An isoleucine sits in the middle of three in a row on a strand of the target, greasy and flanked by charged and polar neighbours. The target is a ribosomal protein eL8/eL30/eS12/Gadd45 domain-containing protein, and the binder is a nanobody.

Target sequence: MNLQNLGLLKKAGKIIVGRKAIKYKKKKIKLIILARDLSYRSRRDIQLFAEKNGIDIIIGPTMSEIGEALGSRPVGIIGVCGPYHSLILRK
Starting binder sequence: QVQLQESGGGLVQAGGSLRLSCAASGRTDEIFGIGWFRQAPGKEREFVAAINFNLGTTNYADSVKGRFTISRDNAKNTVYLQMNSLKPEDTAVYYCAAQVTWNTRGRYDYWGQGTQVTVSS

Structure prediction before any mutation:
């Protein structure tokens, strides 16, 4: 996962933060990133949502690491707008 | 990176049983599920069974329903395929595969090397 591209995409308005916003803007989202330390219940709930909506999911770093990359407090769930999700998946 | 190693294959008589193991290593906390696939000589690789790690759900091909059971040992990063009432048509190389990008298209990102299962009459 390329964390430095995460910050750039946030500045460009291509990152959707949090469960509520993701559900509202689901048609724009091509990839959901779940924090590594997210509870199994939250992970399960988002997986069900993503399955229903045809959205792919990966596991990212910790909530703190995601927050640092976005310049924010710890964040457990983010959505990436397409087609920009490919910049996150590059190794 | 995820590495997968199958084990437990072998020669067994029809009606017998085998248990295959799929041991995962590397970034195993990124795995959403593990599936088993098989390929007989001259045939396309086919889906056998899958287990979803977060939902706990299992899925089976119709040809193995009631005979095969997929299960997971959460503590050991190992998934099992219990194969009962084996038939000669179950003869194939069995592969396990891991999904680290959750998707509904049946794509798996990492594959094991395979283990041979041979069922004699």
């Amino acid at each position: 996962m390329n964390l430095q591209n995460l910050g750039l995409l946030k500045k460009a308005g291509k990152i959707i933060v949090g469960r509520k916003a993701i559900k509202y803007k689901k048609k724009k989202i091509k990839l959901i990133i779940l924090a590594r330390d997210l509870s199994y219940r939250s992970r399960r709930d988002i997986q069900l949502f993503a399955e229903k909506n045809g959205i792919d999911i990966i596991i990212g770093p910790t909530m703190s690491e995601i927050g640092e990359a976005l310049g924010s407090r710890p964040v457990g769930i983010i959505g990436v707008c397409g087609p920009y999700h490919s910049l996150i998946l590059r190794k | 990176q995820v590495q997968l190693q199958e084990s437990g294959g072998g020669l067994v008589q029809a009606g017998g049983s085998l248990r295959l193991s799929c041991a995962a290593s590397g970034r195993t906390d990124e795995i959403f599920g593990i599936g088993w696939f098989r390929q007989a000589p001259g045939k396309e690789r086919e889906f056998v069974a899958a287990i979803n790690f977060n939902l706990g759900t299992t899925n089976y091909a119709d040809s193995v329903k009631g005979r095969f059971t997929i299960s997971r040992d959460n503590a050991k990063n190992t998934v099992y395929l219990q194969m009962n009432s084996l038939k000669p048509e179950d003869t194939a190389v069995y592969y396990c595969a891991a999904q680290v990008t959750w998707n509904t298209r049946g794509r798996y990102d990492y594959w094991g090397q395979g283990t041979q299962v041979t069922v004699s009459s």

Binder residues are numbered straight along the chain, not by an antibody scheme. Structures and outcomes alike are computed, not measured, so experiments might tell a different story.

That isoleucine is the target's Ile58, between Ile57 and Ile59. In the starting model, Phe32 in the binder's first loop (CDR1) covers all three, while Asp29 and Glu30 form salt bridges with the target's Arg36. From the second loop (CDR2), Asn52 and Asn54 hydrogen-bond to Gln47 on a target helix, and Leu55 rests on Leu48. In the third loop (CDR3), Trp102 lies against Gln47, Glu51 and Ile57, and Arg105 pairs with Asp56. This is the first working design.

The first step makes two mutations, glutamate 30 to tyrosine and arginine 105 to tyrosine. With them, the binder likely ranks far below the working design, which stays as it was. Glu30 had paired with the target's Arg36 and touched Ile59; Arg105 had paired with Asp56. The model finds no trustworthy placement for either tyrosine. Tyrosine carries no charge to replace either salt bridge, a probable part of the loss.

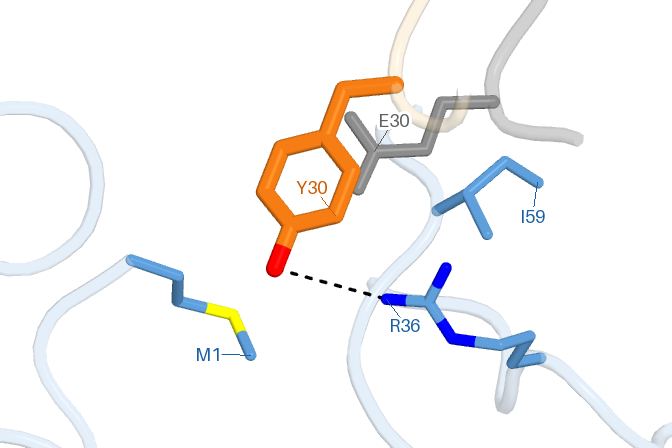
Glutamate 30 to tyrosine near the target's Arg36 and Ile59, with the old side chain gray, the new one orange and target residues blue. Here and below, any dashes link polar atoms that lie close in one sampled model; the text counts only contacts that most of the models share.

The next step combines leucine 55 to isoleucine with valine 100 to phenylalanine. Relative to the working design, predicted binding deteriorates sharply, and neither mutation is kept. Leu55 had rested on the target's Leu48, and Val100 had only grazed Ile57 and Ile58. No reliable pose emerges for the pair. Isoleucine is as greasy as leucine but branched differently, so shape may matter here, though the phenylalanine could equally be at fault.

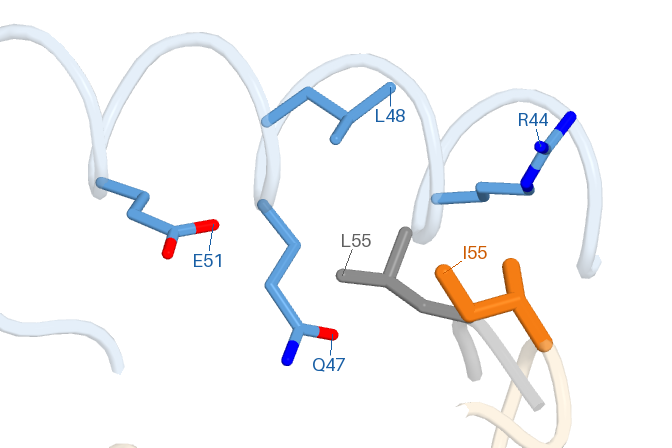
Leucine 55 to isoleucine, laid onto the earlier pose, near the target's Arg44, Gln47, Leu48 and Glu51.

Step three takes leucine 55 to histidine and tryptophan 102 to asparagine. All told, the variant is expected to bind the target much more weakly, so the working design stands. Trp102 had covered the target's Gln47, Glu51 and Ile57, with a backbone-to-backbone hydrogen bond to Ile57, while Leu55 had sat on Leu48. The new side chains have no dependable position. Both are more polar and less greasy than those they replace, which probably suits these contacts poorly.

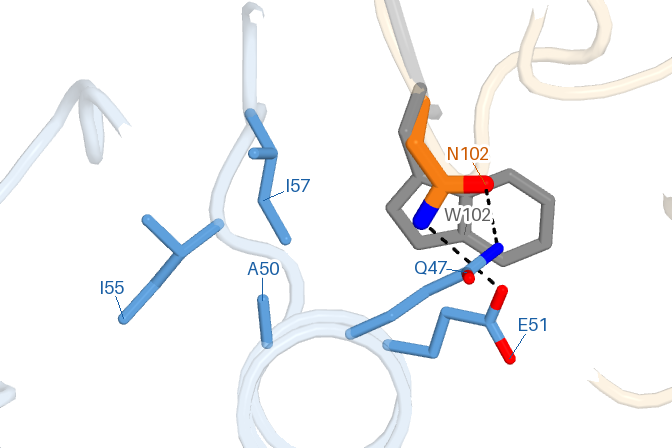
Tryptophan 102 to asparagine near the target's Gln47, Ala50, Glu51 and Ile57.

Step four is a single mutation, leucine 55 to glutamine. With it, the binder likely ranks far below the working design, which is retained. Here nothing else changes, so the predicted loss belongs to position 55. Leucine's contact with the target's Leu48 is greasy against greasy; glutamine puts a polar amide there, a likely mismatch, although its pose cannot be trusted.

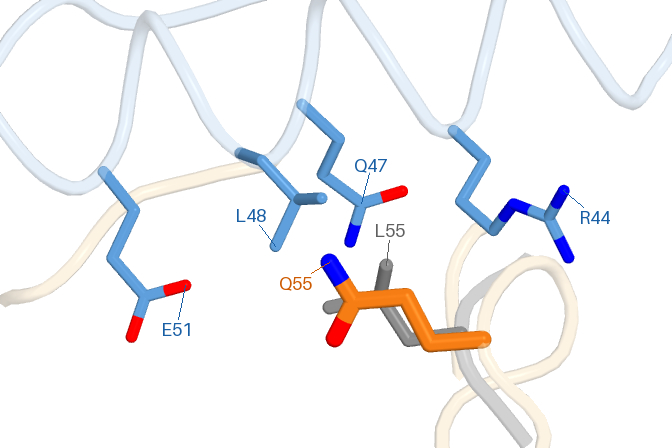
Leucine 55 to glutamine near the target's Arg44, Gln47, Leu48 and Glu51.

Next come asparagine 54 to tyrosine and valine 100 to phenylalanine. Relative to the working design, predicted binding deteriorates sharply, and both are dropped. This time the new contacts can be read. Asn54 had touched the target's Arg43 and hydrogen-bonded to Gln47. Tyr54 instead lies against Leu34, Arg43 and Ile59, its side chain hydrogen-bonds to the backbone of Ala35, and its own backbone hydrogen-bonds to Arg43. Phe100 grazes Ile57 and Ile58 much as Val100 did. But the whole pose shifts: Glu30 loses Arg36 and Ile59, and Phe32 loses Ile58. The local gains apparently do not repay the lost salt bridge and greasy contacts.

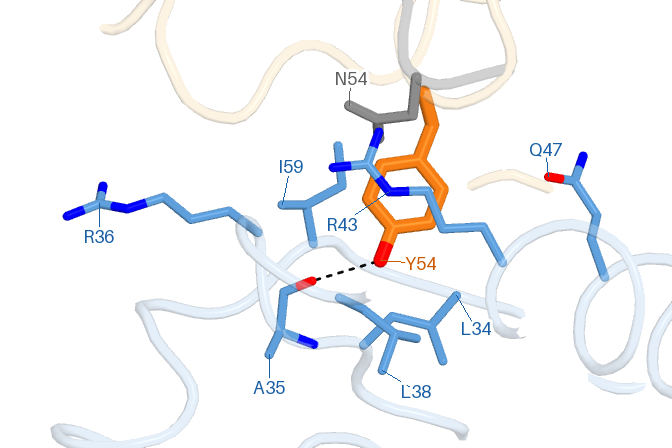
Asparagine 54 to tyrosine, with the old binder laid onto the new pose, near the target's Leu34, Ala35, Arg43, Gln47 and Ile59.

Step six pairs phenylalanine 32 to isoleucine with isoleucine 34 to threonine. All told, the variant is expected to bind the target more strongly, and it becomes the working design. Ile32 keeps the contact with the target's Ile57, Ile58 and Ile59 but gives up Gln47. Residue 34 has no steady target contact before or after. Elsewhere, Asn52 trades its hydrogen bond to Gln47 for packing against it, Glu30 leaves Ile59, and Thr104 leaves Glu51. A compact greasy side chain plausibly suits the isoleucine strand, but the contacts alone do not explain the gain, nor can it be assigned to one mutation.

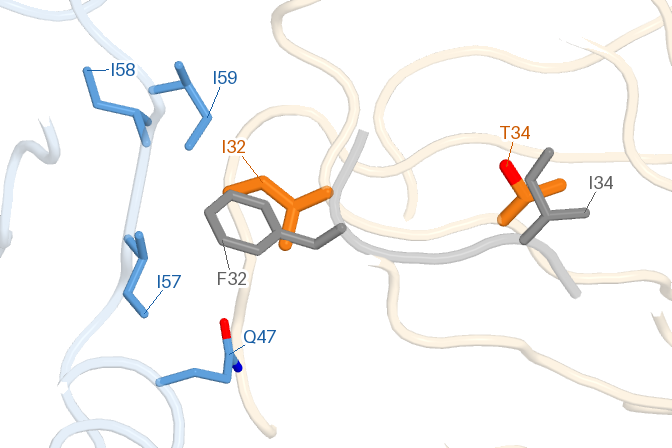
Phenylalanine 32 to isoleucine and isoleucine 34 to threonine near the target's Gln47, Ile57, Ile58 and Ile59.

The following step changes phenylalanine 53 to alanine and tryptophan 102 to phenylalanine. With these, the binder likely ranks far below the working design, which is unchanged. Phe53 had made only marginal contact with the target's Tyr40, whereas Trp102 was a broad contact on Gln47, Glu51 and Ile57. No firm pose is available. Phenylalanine is aromatic but smaller than tryptophan, so lost coverage may contribute; the pairing leaves this open.

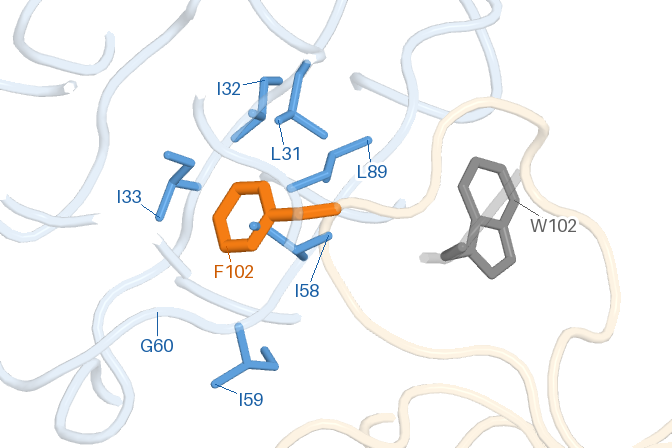
Tryptophan 102 to phenylalanine, laid onto the earlier pose, near the target's Ile58, Ile59 and Leu89.

Step eight brings leucine 55 to phenylalanine and arginine 105 to isoleucine. Relative to the working design, predicted binding deteriorates sharply, and the mutations are set aside. Leu55 now rests on the target's Arg44, Gln47 and Leu48, and Arg105 still pairs with Asp56. The variant's own placement is uncertain. Isoleucine has no charge to offer Asp56, which probably costs something, while the bulkier Phe55 may also fit badly.

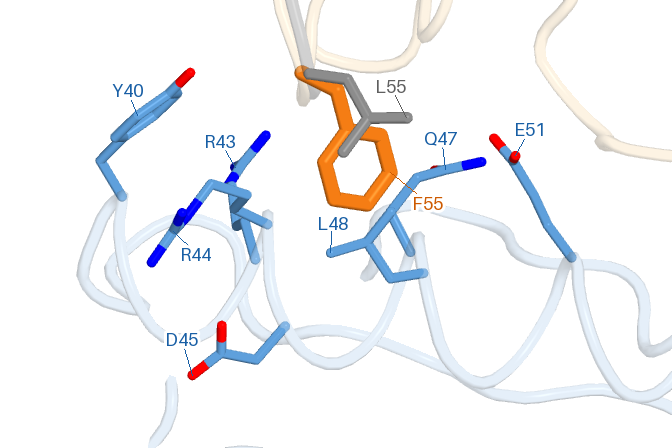
Leucine 55 to phenylalanine, laid onto the earlier pose, near the target's Arg44, Gln47, Leu48 and Glu51.

Step nine is glycine 33 to serine, in the first loop. All told, the variant is expected to bind the target more strongly, and it is carried forward. Neither Gly33 nor Ser33 has a steady target contact, so the contacts do not explain the gain. Any benefit is presumably indirect.

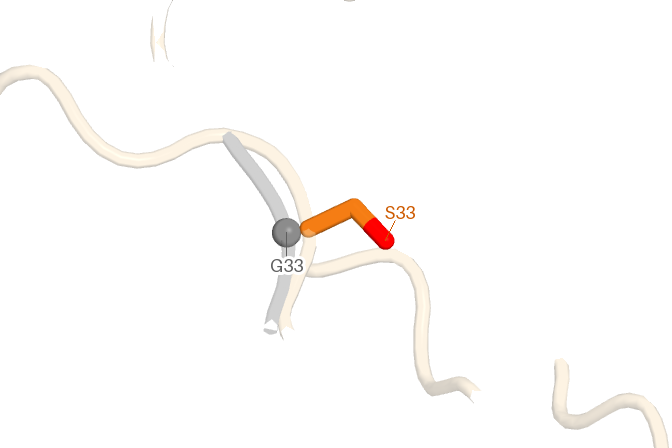
Glycine 33 to serine, with no target residue close enough to be drawn.

Next, asparagine 52 becomes glutamine and valine 100 becomes phenylalanine. With both, the binder likely ranks far below the working design, which carries on unaltered. Asn52 had packed against the target's Gln47; Val100 had only brushed Ile57 and Ile58. The model places neither replacement with confidence. Glutamine keeps the amide but is longer, so size may be a problem at 52, unless position 100 is the cause.

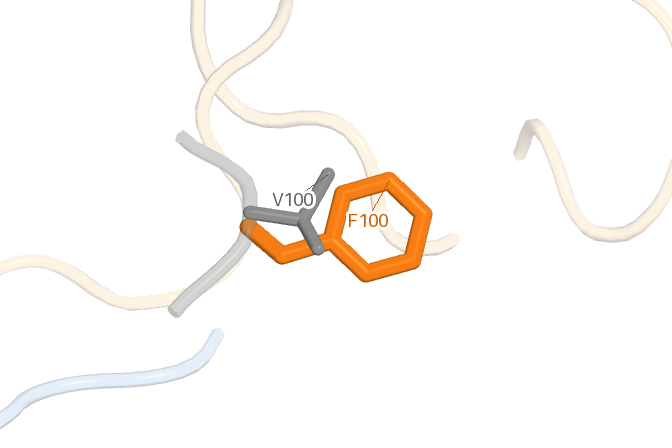
Valine 100 to phenylalanine, with no target residue close enough to be drawn.

Step eleven joins threonine 104 to lysine with arginine 107 to glutamate, both in the third loop. Relative to the working design, predicted binding improves, and the pair is adopted. Thr104 had no steady target contact; the side chain of Lys104 hydrogen-bonds to the backbone of the target's Glu51. Residue 107 touches nothing steadily in either version. The new hydrogen bond is a reasonable source of the gain, but the glutamate's share is unknown.

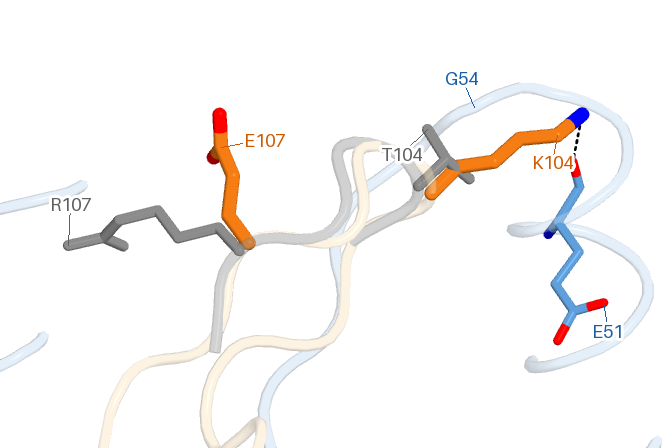
Threonine 104 to lysine and arginine 107 to glutamate near the target's Glu51 and Gly54.

The next step has asparagine 54 to glycine and threonine 101 to aspartate. All told, the variant is expected to bind the target much more weakly, and the working design holds. Asn54 had hydrogen-bonded to and packed on the target's Gln47, and Thr101 had packed on Ile58. The new pose is unreliable. Glycine has no side chain to reach Gln47, and aspartate would set a charge near a greasy isoleucine; either could hurt.

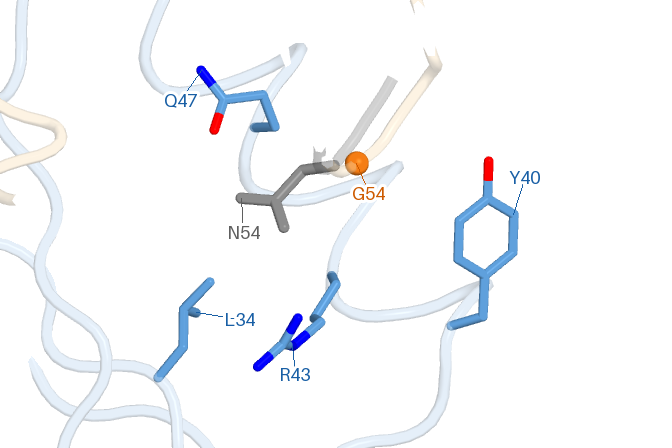
Asparagine 54 to glycine, laid onto the earlier pose, near the target's Leu34, Tyr40, Arg43 and Gln47.

Step thirteen is tyrosine 110 to valine, alone. With it, the binder likely ranks far below the working design, which remains in place. Tyr110, late in the third loop, had only skimmed the target's Arg90, and Val110 has no credible pose. Valine lacks tyrosine's ring and hydroxyl, yet so slight a contact does not account for so large a predicted loss.

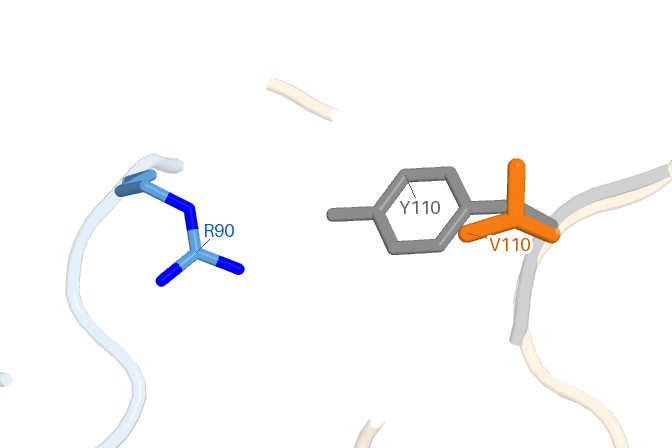
Tyrosine 110 to valine, laid onto the earlier pose, near the target's Arg90.

Then isoleucine 32 goes to leucine and leucine 55 to tyrosine. Relative to the working design, predicted binding deteriorates sharply, and neither mutation stays. Ile32 had covered the target's three isoleucines, and Leu55 had rested on Arg44, Gln47 and Leu48. No settled arrangement replaces them. Tyrosine is larger and more polar than leucine, a likely handicap at 55; leucine's part at 32 cannot be separated.

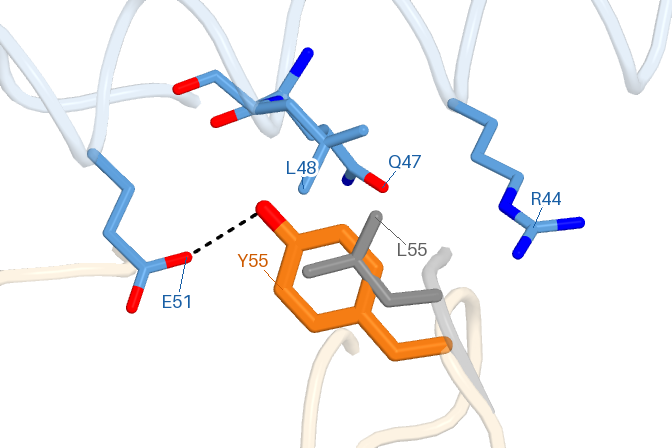
Leucine 55 to tyrosine near the target's Arg44, Gln47, Leu48 and Glu51.

Step fifteen sets glutamate 30 to aspartate and threonine 101 to tyrosine. All told, the variant is expected to bind the target much more weakly, so it is not taken up. Glu30 had paired with the target's Arg36, and Thr101 had packed on Ile58. The modelled pose is too uncertain to read. Aspartate keeps the charge but is shorter, and tyrosine is far bulkier than threonine; size may count at either place.

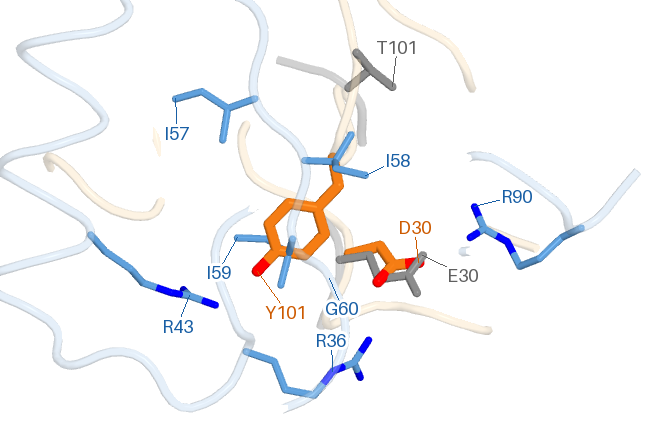
Threonine 101 to tyrosine and glutamate 30 to aspartate, laid onto the earlier pose, near the target's Arg36, Ile57, Ile58 and Ile59.

Step sixteen changes isoleucine 32 to valine and threonine 101 to aspartate. With these, the binder likely ranks far below the working design, which is again kept. Ile32 had spanned the target's Ile57, Ile58 and Ile59, and Thr101 had touched Ile58. The variant yields no dependable pose. Valine is greasy but smaller, and aspartate brings a charge beside Ile58; the second looks the harsher change, though the two are not tested apart.

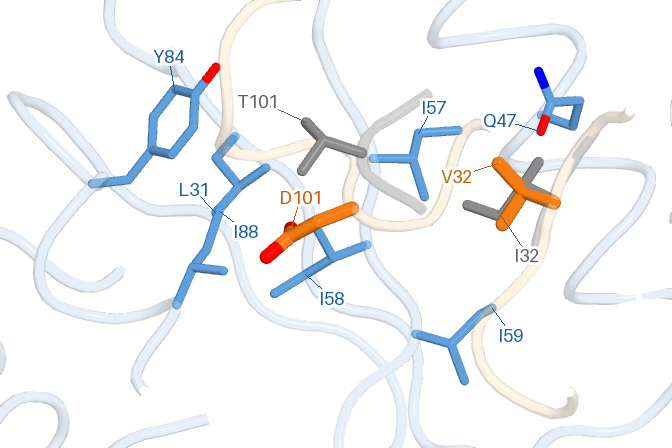
Isoleucine 32 to valine and threonine 101 to aspartate, laid onto the earlier pose, near the target's Gln47, Ile57, Ile58 and Ile59.

The best design is therefore the one from step eleven, carrying isoleucine 32, serine 33, threonine 34, lysine 104 and glutamate 107. It is predicted to bind far better than the start.

Final binder sequence: QVQLQESGGGLVQAGGSLRLSCAASGRTDEIISTGWFRQAPGKEREFVAAINFNLGTTNYADSVKGRFTISRDNAKNTVYLQMNSLKPEDTAVYYCAAQVTWNKRGEYDYWGQGTQVTVSS

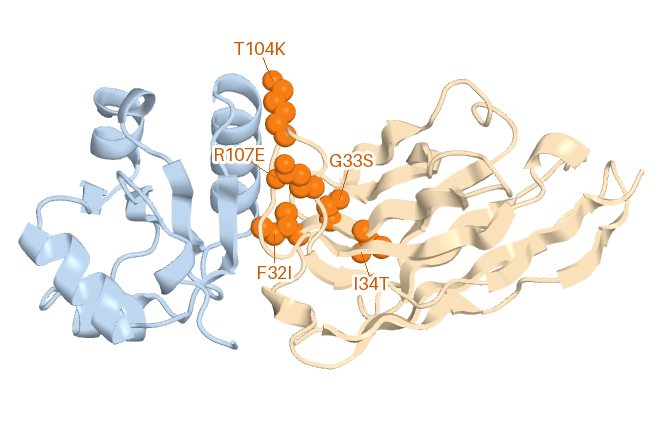
The whole final complex, target pale blue and binder pale orange, with side chains that differ from the start as orange spheres.

What this target wants, as far as the predictions favor anything, is a greasy centre ringed by matched polar contacts. Against Ile57, Ile58 and Ile59, they favor isoleucine at binder position 32; phenylalanine, leucine and valine fare worse, always in company with another mutation. Position 55, facing Arg44, Gln47 and Leu48, favors leucine most clearly: glutamine fails alone, and isoleucine, histidine, phenylalanine and tyrosine fail in pairs. Being greasy is not enough there; shape seems to count too.

Tryptophan at 102 gives broad cover over Gln47, Ala50, Glu51 and Ile57, and neither asparagine nor phenylalanine replaces it in the pairs tried. At the charged edges, the predictions favor acids at 29 and 30 facing Arg36 and arginine at 105 facing Asp56, though position 29 is never varied. Asparagines at 52 and 54 suit Gln47, small threonine at 101 suits Ile58, and lysine at 104 can reach the backbone of Glu51.

The choices to avoid are polar or bulky side chains at 55, uncharged ones at 105, and aspartate or tyrosine at 101, the last two warnings resting on paired mutations. Phenylalanine at 100 appears only in failing pairs, so it is suspect rather than condemned. Finally, serine 33 and tyrosine 110 are reminders that a residue with little or no target contact can still shift the prediction.